Engineer: The target is the ATP-dependent Clp protease adaptor ClpS from Planctomycetota: MTQPTATTNPLSIPRSSATTRPVSTPSTSVTKLPPWKVVLHNDAVNEMEHVVESLCRFARLSVPAATRCTMEAHKKGLSMVLATHREHAELVAEQLTSLSLCVTIEAC

The starting binder is a nanobody: EVQLVESGGGLVQPGGSLRLSCAASGRDISDYSNGWFRQAPGKGRELVASIDERGVFTYYPDSVEGRFTISRDNAKRMVYLQMNSLRAEDTAVYYCAASLLRIGEPPEFYWGQGTQVTVSS

Predicted starting complex, target first:
Amino acid sequence: MTQPTATTNPLSIPRSSATTRPVSTPSTSVTKLPPWKVVLHNDAVNEMEHVVESLCRFARLSVPAATRCTMEAHKKGLSMVLATHREHAELVAEQLTSLSLCVTIEAC
Amino acid sequence: EVQLVESGGGLVQPGGSLRLSCAASGRDISDYSNGWFRQAPGKGRELVASIDERGVFTYYPDSVEGRFTISRDNAKRMVYLQMNSLRAEDTAVYYCAASLLRIGEPPEFYWGQGTQVTVSS
Repeated sequence: MTQPTATTNPLSIPRSSATTRPVSTPSTSVTKLPPWKVVLHNDAVNEMEHVVESLCRFARLSVPAATRCTMEAHKKGLSMVLATHREHAELVAEQLTSLSLCVTIEAC
Repeated sequence: EVQLVESGGGLVQPGGSLRLSCAASGRDISDYSNGWFRQAPGKGRELVASIDERGVFTYYPDSVEGRFTISRDNAKRMVYLQMNSLRAEDTAVYYCAASLLRIGEPPEFYWGQGTQVTVSS
């Protein structure tokens, strides 16, 4: 079946794969942008159905996930809605804020 | 577009059971997550059960957990709410909801028209 690659346990025949240049040189790898999270905060004004519907439509959460976030924000004061790249987090937060939800974004 | 029609509501005594049904028409509901909400007189709508599009993940608030069960049958385009051990405080209009999850399509969220459940002696 398959191997090895052949290559084998590190010290067998060709040394190869131990190859390797330093395993991760930060300067040569593609840098991933840190994820940003959108955070929903509790508020006393919005009805629960409005919050759930808004999260489903604009954060694209399933109904269970949106409901969990809504209940968590109610019980604990805040809940993480999603983590994504900065520009998307900003867009989602702007959309949710335009619907009167209390949201912030932050780097993870 | 999806249209949701609830049925199965009615009058029941405390401790009794009812099964609500939500029939979806228009579009196949296999791309939608679903929920049941209720609204008692003078109050806002609150969630009572939710389920993802595959029927794998569910969420219930503490007030109904252990008594209510959501399920779905995608082939029949149905979502169900089994309600057991009913109490007077469960009296409300119950609404089915559906939310489209597919990326690349416009977001959609739909409500049914509601079905009344009354728990009283």

How does it sit on the target?

Analyst: Every structure here, and every gain, loss or tie, is a computed estimate rather than a measurement. Numbering runs sequentially along each chain, not by an antibody scheme.

The binder covers a helical stretch of the target and its Arg60 to Ser62 loop. Framework residues Phe37, Arg45 and Trp111 gather around target Glu49, while CDR3 lies along target Glu53, Cys56, Arg57 and the loop. Ser33 in CDR1 hydrogen-bonds to the backbone of target Val63. In CDR2, Ser50 meets target Val63 and Pro64, and Tyr59 rests against target Pro64, Thr67, Arg68 and Met71. Each trial makes one swap in the template, the best design so far.

Engineer: In which direction does Glu105→Gly in CDR3 push binding?

Analyst: Upward, by prediction. Either residue hydrogen-bonds to target Arg60 through its backbone, so the glutamate side chain looks dispensable. Binder Pro107 shifts from target Arg60 to Phe58, while binder Ser33 loses its packing against target Val63 and binder Asp62 its salt bridge to target Lys75. Glycine may let CDR3 settle better. Gly105 enters the template.

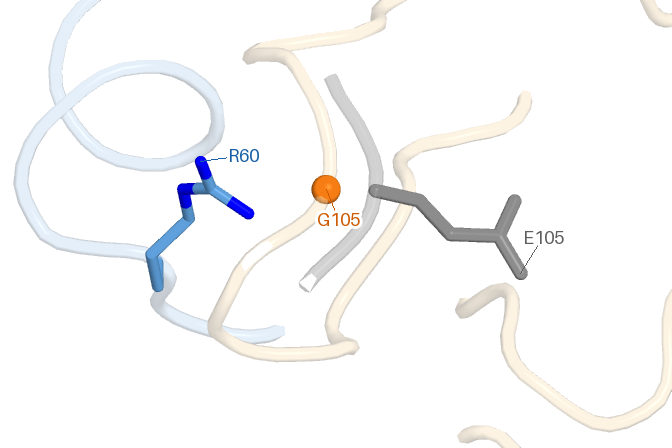
Glu105→Gly beside target Arg60, with the old side chain gray, the new one orange and target residues blue. In every panel, a dashed line is a polar contact in that particular model; some don't hold up in repeat predictions, and the text doesn't count them.

Engineer: Does Ser33→Arg in CDR1 hurt binding?

Analyst: Yes, predicted binding suffers badly. Serine sits against target Ser62 and bonds to the backbone of target Val63. With arginine, no reliable binding arrangement emerges, probably because the long side chain has no room.

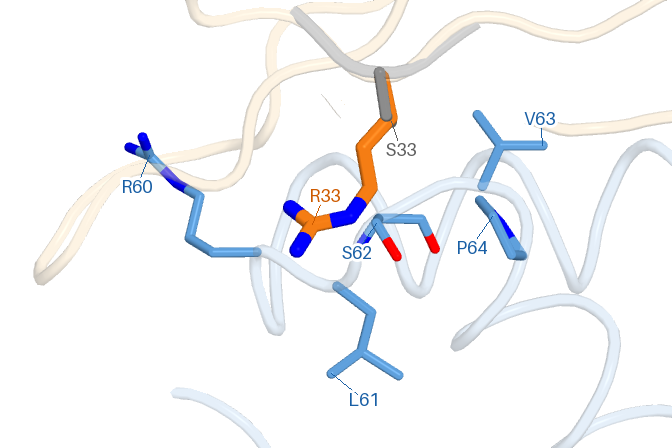
Ser33→Arg laid onto the template's pose, with target Arg60 through Pro64.

Engineer: Rate Phe57→Trp in CDR2.

Analyst: Very harmful, the prediction says. Phenylalanine only grazes target Pro64, yet the tryptophan variant cannot be placed with confidence. That faint contact does not explain so large a loss.

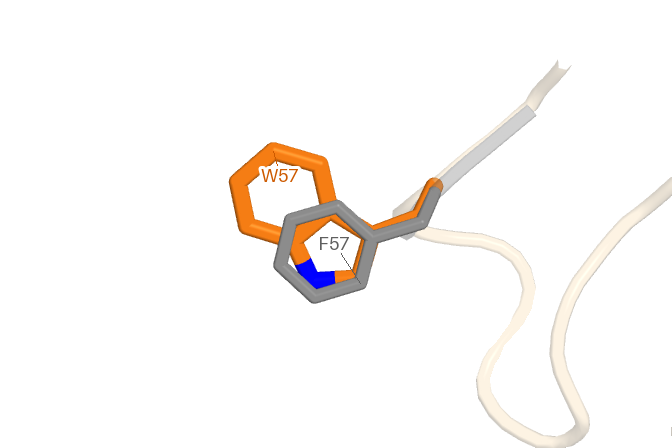
Phe57→Trp laid onto the template's pose, with no target residue close enough to draw.

Engineer: Which way does Asn34→Tyr in CDR1 move binding?

Analyst: Downward, as modelled. Both residues merely brush target Val63. Farther off, binder Leu101 gains contact with target Arg60 and Leu61, while binder Pro107 leaves target Phe58. The bulky ring may act indirectly by nudging CDR3.

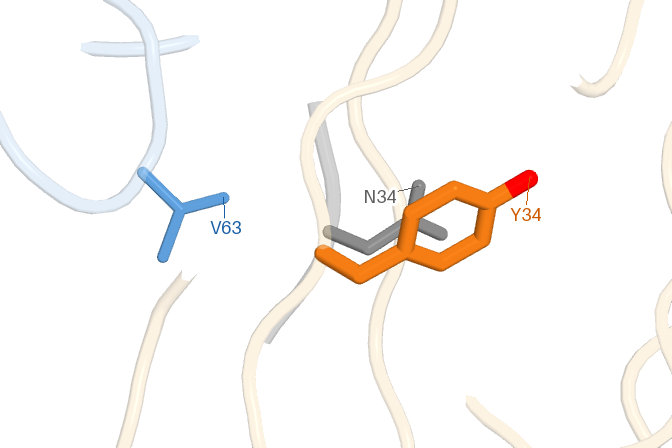
Asn34→Tyr near target Val63.

Engineer: Does Leu100→Tyr in CDR3 do any harm?

Analyst: No, predicted binding is essentially unchanged. Leucine skims target Cys56 and Arg60, and tyrosine skims only Arg60, so neither seems to contribute much. The template keeps leucine.

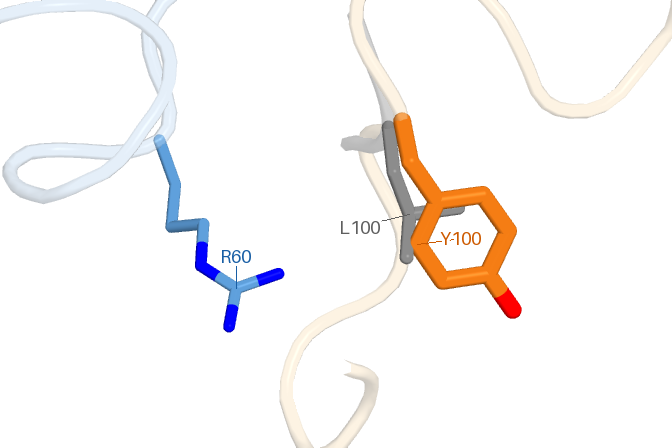
Leu100→Tyr near target Arg60.

Engineer: How would you rate Ser50→Met in CDR2?

Analyst: Severely harmful to predicted binding. Serine fits against target Val63 and Pro64, whereas methionine leaves the binder without a dependable placement. Those neighbours are hydrophobic, but the space beside them seems too tight for a long side chain.

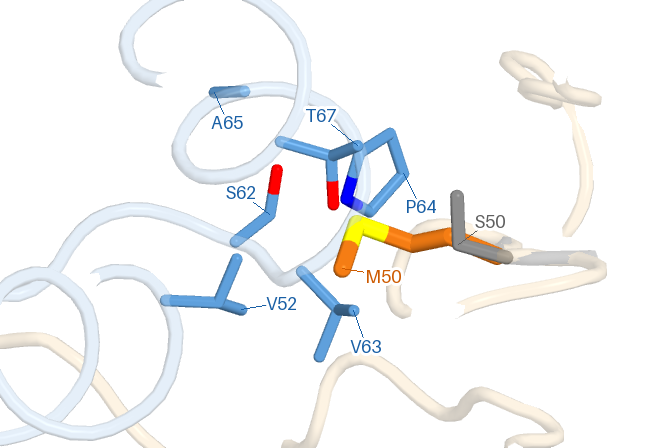
Ser50→Met laid onto the template's pose, with target residues including Val63, Pro64 and Thr67.

Engineer: And where does Ser50→Ile push binding?

Analyst: Far downward, by prediction. Serine's fit against target Val63 and Pro64 again gives way to an uncertain complex. Flexible and branched replacements both fail, which suggests a size limit, though losing the hydroxyl could matter too.

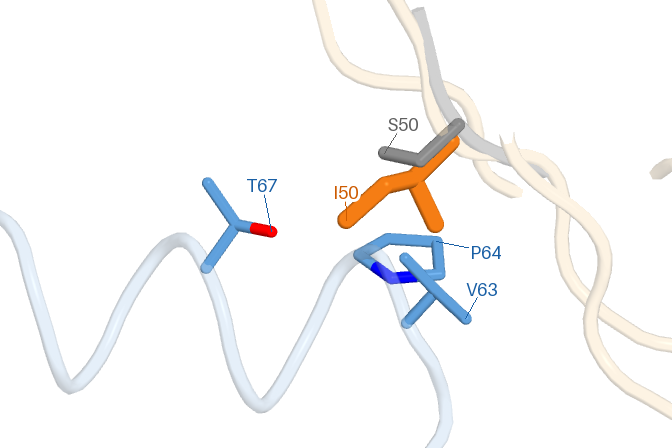
Ser50→Ile laid onto the template's pose, with target Val63, Pro64 and Thr67.

Engineer: Does Ile103→Asp in CDR3 hurt?

Analyst: No, computed binding stays about level. Isoleucine just reaches target Arg60, and aspartate makes no lasting target contact. An acid near an arginine does not guarantee a salt bridge. Isoleucine stays.

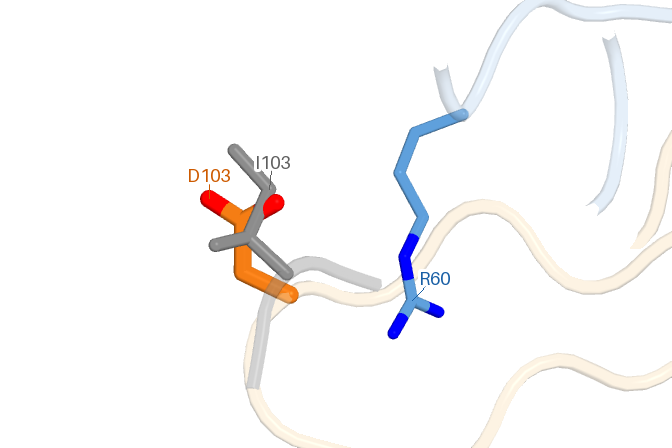
Ile103→Asp with target Arg60.

Engineer: Rate Pro107→Trp in CDR3.

Analyst: Strongly harmful, as predicted binding goes. Proline lies against target Arg57 and Phe58, with its backbone hydrogen-bonded to that arginine. Tryptophan yields no convincing complex, plausibly because its large ring keeps the loop from lying so close.

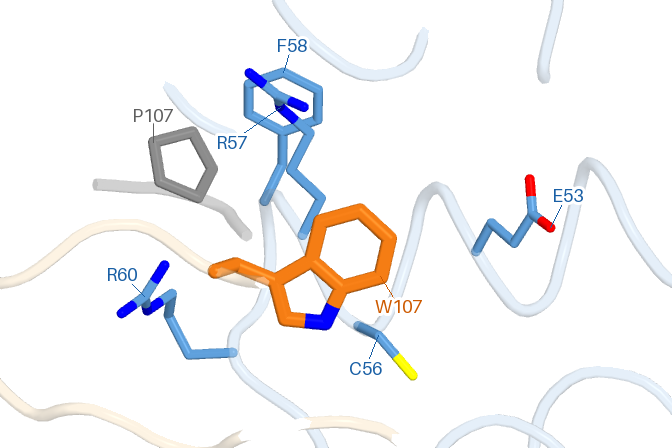
Pro107→Trp with target Glu53, Cys56, Arg57, Phe58 and Arg60.

Engineer: In which direction does Gly105→Arg take binding?

Analyst: Downward, in the model. The backbone bond to target Arg60 survives and binder Ser33 regains its packing against target Val63, but binder Pro107 loses target Phe58. Glutamate and arginine both trail glycine, so a long charged side chain of either sign may disturb the loop.

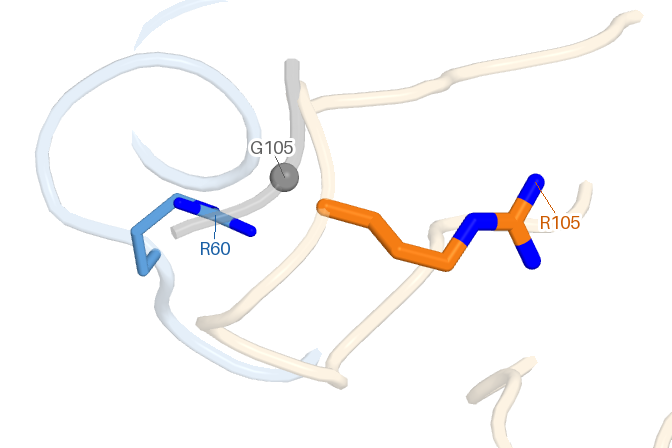
Gly105→Arg beside target Arg60.

Engineer: Does Gly105→Asn hurt binding?

Analyst: No, it is predicted to be about the same. The backbone bond to target Arg60 persists, and binder Pro107 adds contact with that arginine while keeping target Phe58. A modest, neutral side chain appears acceptable, so glycine is not essential, though it remains in the template.

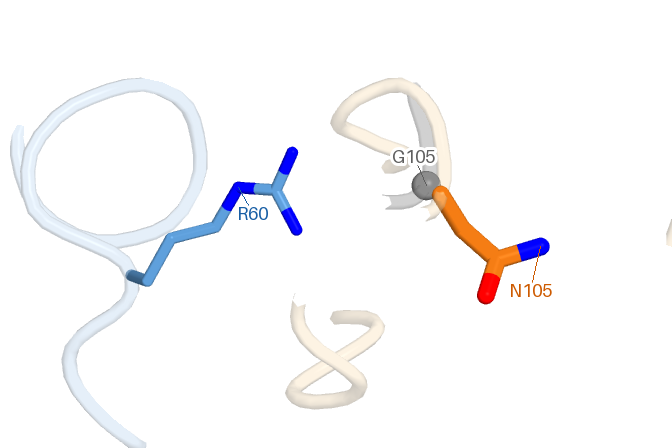
Gly105→Asn beside target Arg60.

Engineer: What is your rating of Leu101→Lys in CDR3?

Analyst: Neutral, going by the prediction. Leucine rests against target Ser62. Lysine keeps that contact, adds target Leu61 and hydrogen-bonds to the backbone of target Arg60. The cost of restraining a flexible, charged side chain may cancel those gains. Leucine is retained.

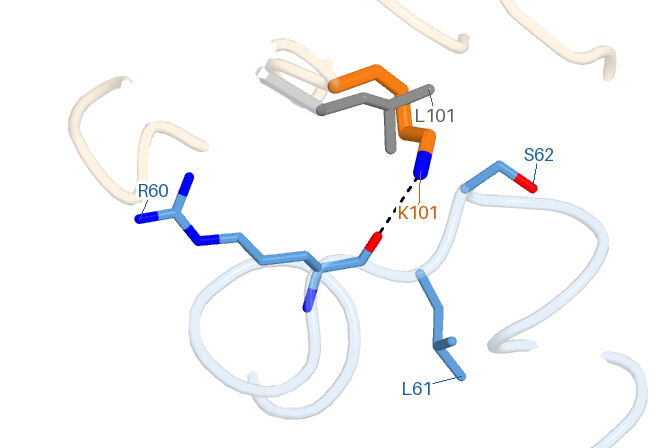
Leu101→Lys with target Arg60, Leu61 and Ser62.

Engineer: Which way does Phe57→Asp push binding?

Analyst: Upward, as computed. In place of a ring that hardly reaches target Pro64, aspartate forms a salt bridge with target Arg68. The backbone of binder Thr58 also gains a hydrogen bond to that arginine. Given the tryptophan result, this position seems to reward complementary charge over aromatic bulk. Asp57 joins Gly105 in the template.

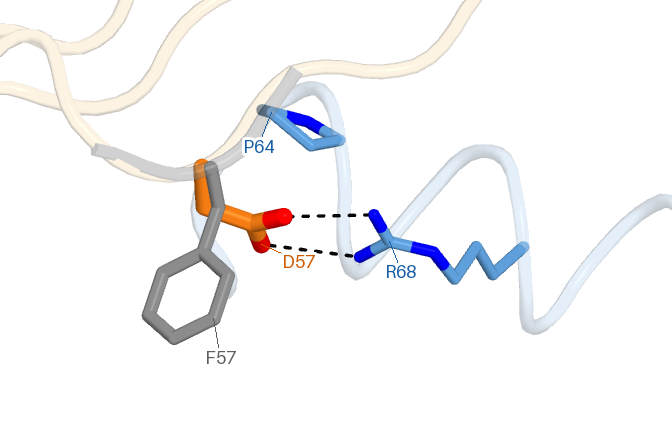
Phe57→Asp with target Pro64 and Arg68.

Engineer: Does Gly35→Asp in CDR1 hurt?

Analyst: Yes, predicted binding falls steeply. Glycine has only glancing contact with target Val63. Aspartate grazes target Val63 and Leu11, and the binder adopts a different pose. The original arrangement probably cannot house a charged side chain here.

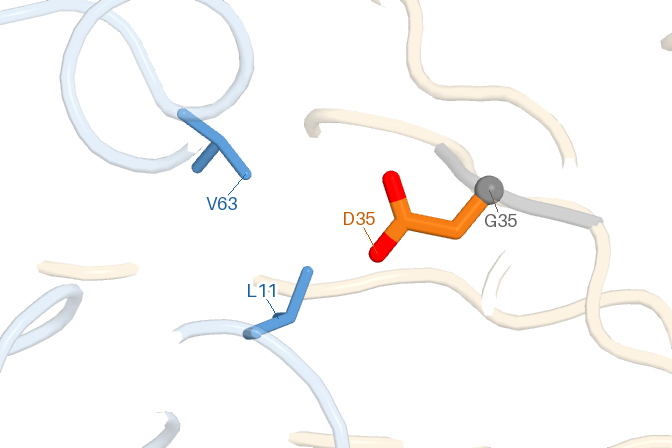
Gly35→Asp with target Leu11 and Val63, the old binder laid onto the new pose.

Engineer: Rate Pro107→Ala.

Analyst: Beneficial, according to the prediction. In the current template, proline contacts target Arg57 and Phe58. Alanine stays against that arginine and forms a backbone-to-backbone hydrogen bond with it, plausibly using the amide hydrogen that proline lacks. Binder Pro106 takes over target Phe58, binder Leu101 moves from target Ser62 to Arg60, and binder Ser33 settles against target Val63. Unlike tryptophan, alanine seems small enough to let the backbones meet. Ala107 is carried forward.

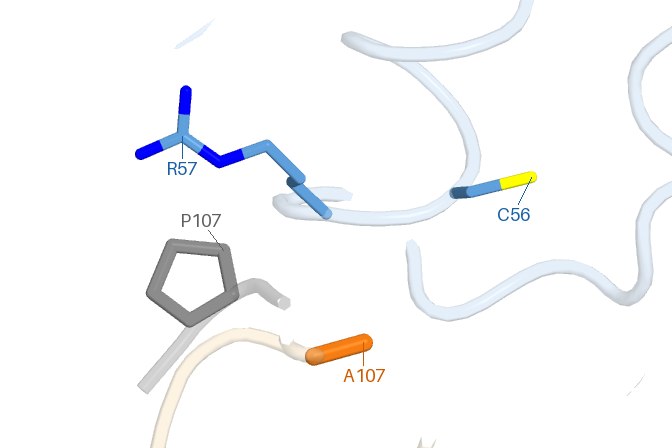
Pro107→Ala with target Cys56 and Arg57, the old binder laid onto the new pose.

Engineer: Where does Ser33→Gly send binding?

Analyst: Downward, by prediction. Serine's packing against target Ser62 and Val63 and its bond to the Val63 backbone dwindle to a faint touch. Binder Asp52 and Asp57 gain contact with target Pro64, and binder Tyr59 with target Met71, without making up the loss. Since arginine also loses, serine seems to supply both a suitable size and a useful hydrogen bond.

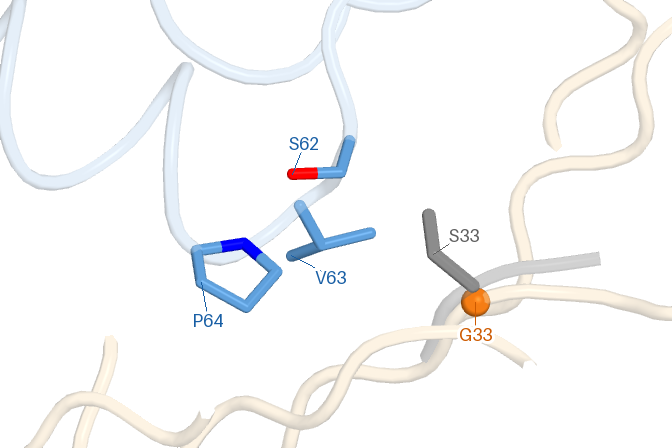
Ser33→Gly with target Ser62, Val63 and Pro64.

Engineer: Does Ser99→His in CDR3 hurt binding?

Analyst: Yes, the predicted loss is large. Serine sits against target Cys56. Histidine keeps that contact, reaches target Arg60 and hydrogen-bonds to the backbones of target Cys56 and Leu61. However, binder Pro106 loses target Phe58, and binder Ala107 loses its backbone bond to target Arg57. The ring may win local contacts by prying away another part of CDR3.

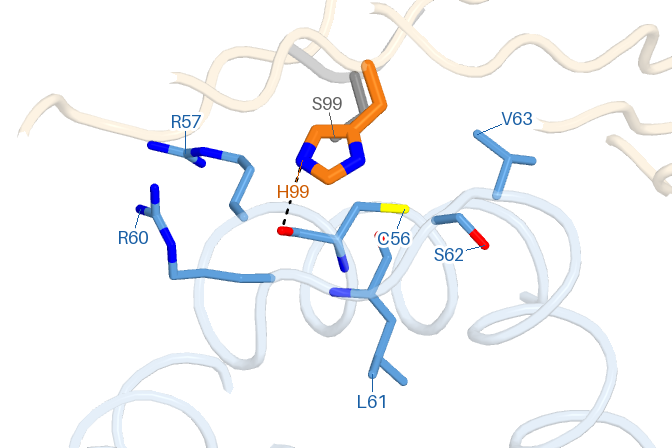
Ser99→His with target residues including Cys56, Arg57, Arg60 and Leu61.

Engineer: How do you rate Asp52→Arg in CDR2?

Analyst: Very harmful, as modelled. Aspartate lightly touches target Ser62 and Pro64, and with arginine the binder finds no trustworthy position. Added bulk or reversed charge could be responsible, but the contacts do not settle it.

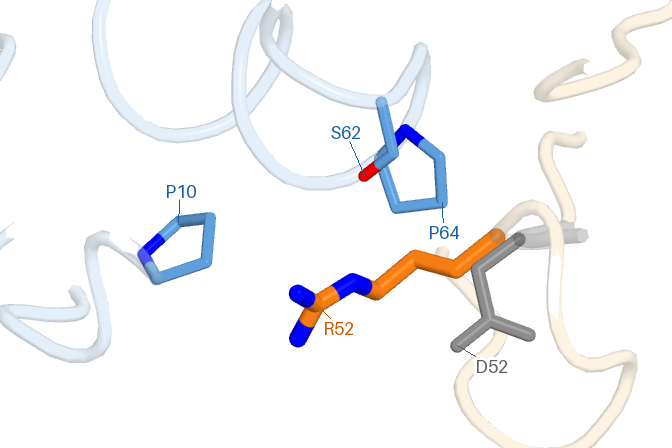
Asp52→Arg laid onto the template's pose, with target Pro10, Ser62 and Pro64.

Engineer: Which design comes out best overall?

Analyst: The one carrying Glu105→Gly, Phe57→Asp and Pro107→Ala. Its predicted binding is far better than the starting design's, and its interface is modelled with confidence.

Its sequence is: EVQLVESGGGLVQPGGSLRLSCAASGRDISDYSNGWFRQAPGKGRELVASIDERGVDTYYPDSVEGRFTISRDNAKRMVYLQMNSLRAEDTAVYYCAASLLRIGGPAEFYWGQGTQVTVSS

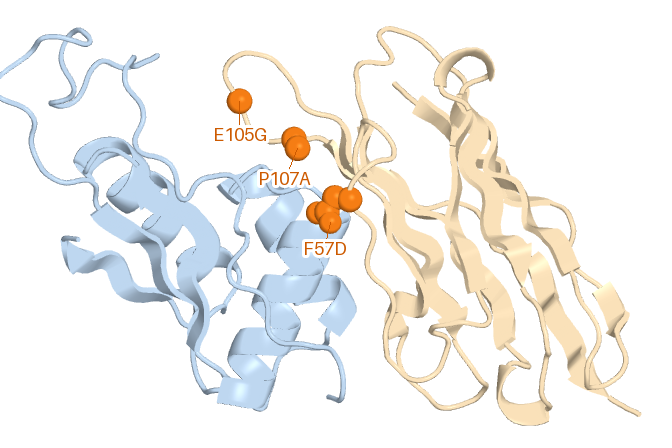
The whole final complex, with the target pale blue, the binder pale orange and the side chains that differ from the start as orange spheres.

Engineer: What does this target want from a binder?

Analyst: The predictions favor a CDR3 that lies close and bonds through its backbone, from binder positions 102 and 105 to target Arg60 and from 107 to target Arg57. That goes with glycine or asparagine at 105 and alanine at 107, leaving binder Pro106 against target Phe58. They also favor aspartate at binder position 57 to pair with target Arg68, and small serines at 33, 50 and 99, facing target Val63, Pro64 and Cys56.

Binder aromatics Phe37, Tyr59, Phe109 and Trp111 cover the target's helices, along with binder Arg45 and Leu47, although no trial tests them. Binder positions 100, 101 and 103 each tolerate the one swap tried, without benefit.

The predictions argue against larger side chains at binder positions 33, 34, 35, 50 and 99, tryptophan at 57 or 107, arginine at 52, long charged residues at 105, and removing the side chain at 33. Overall, they favor a close fit and a well-placed charge over added bulk.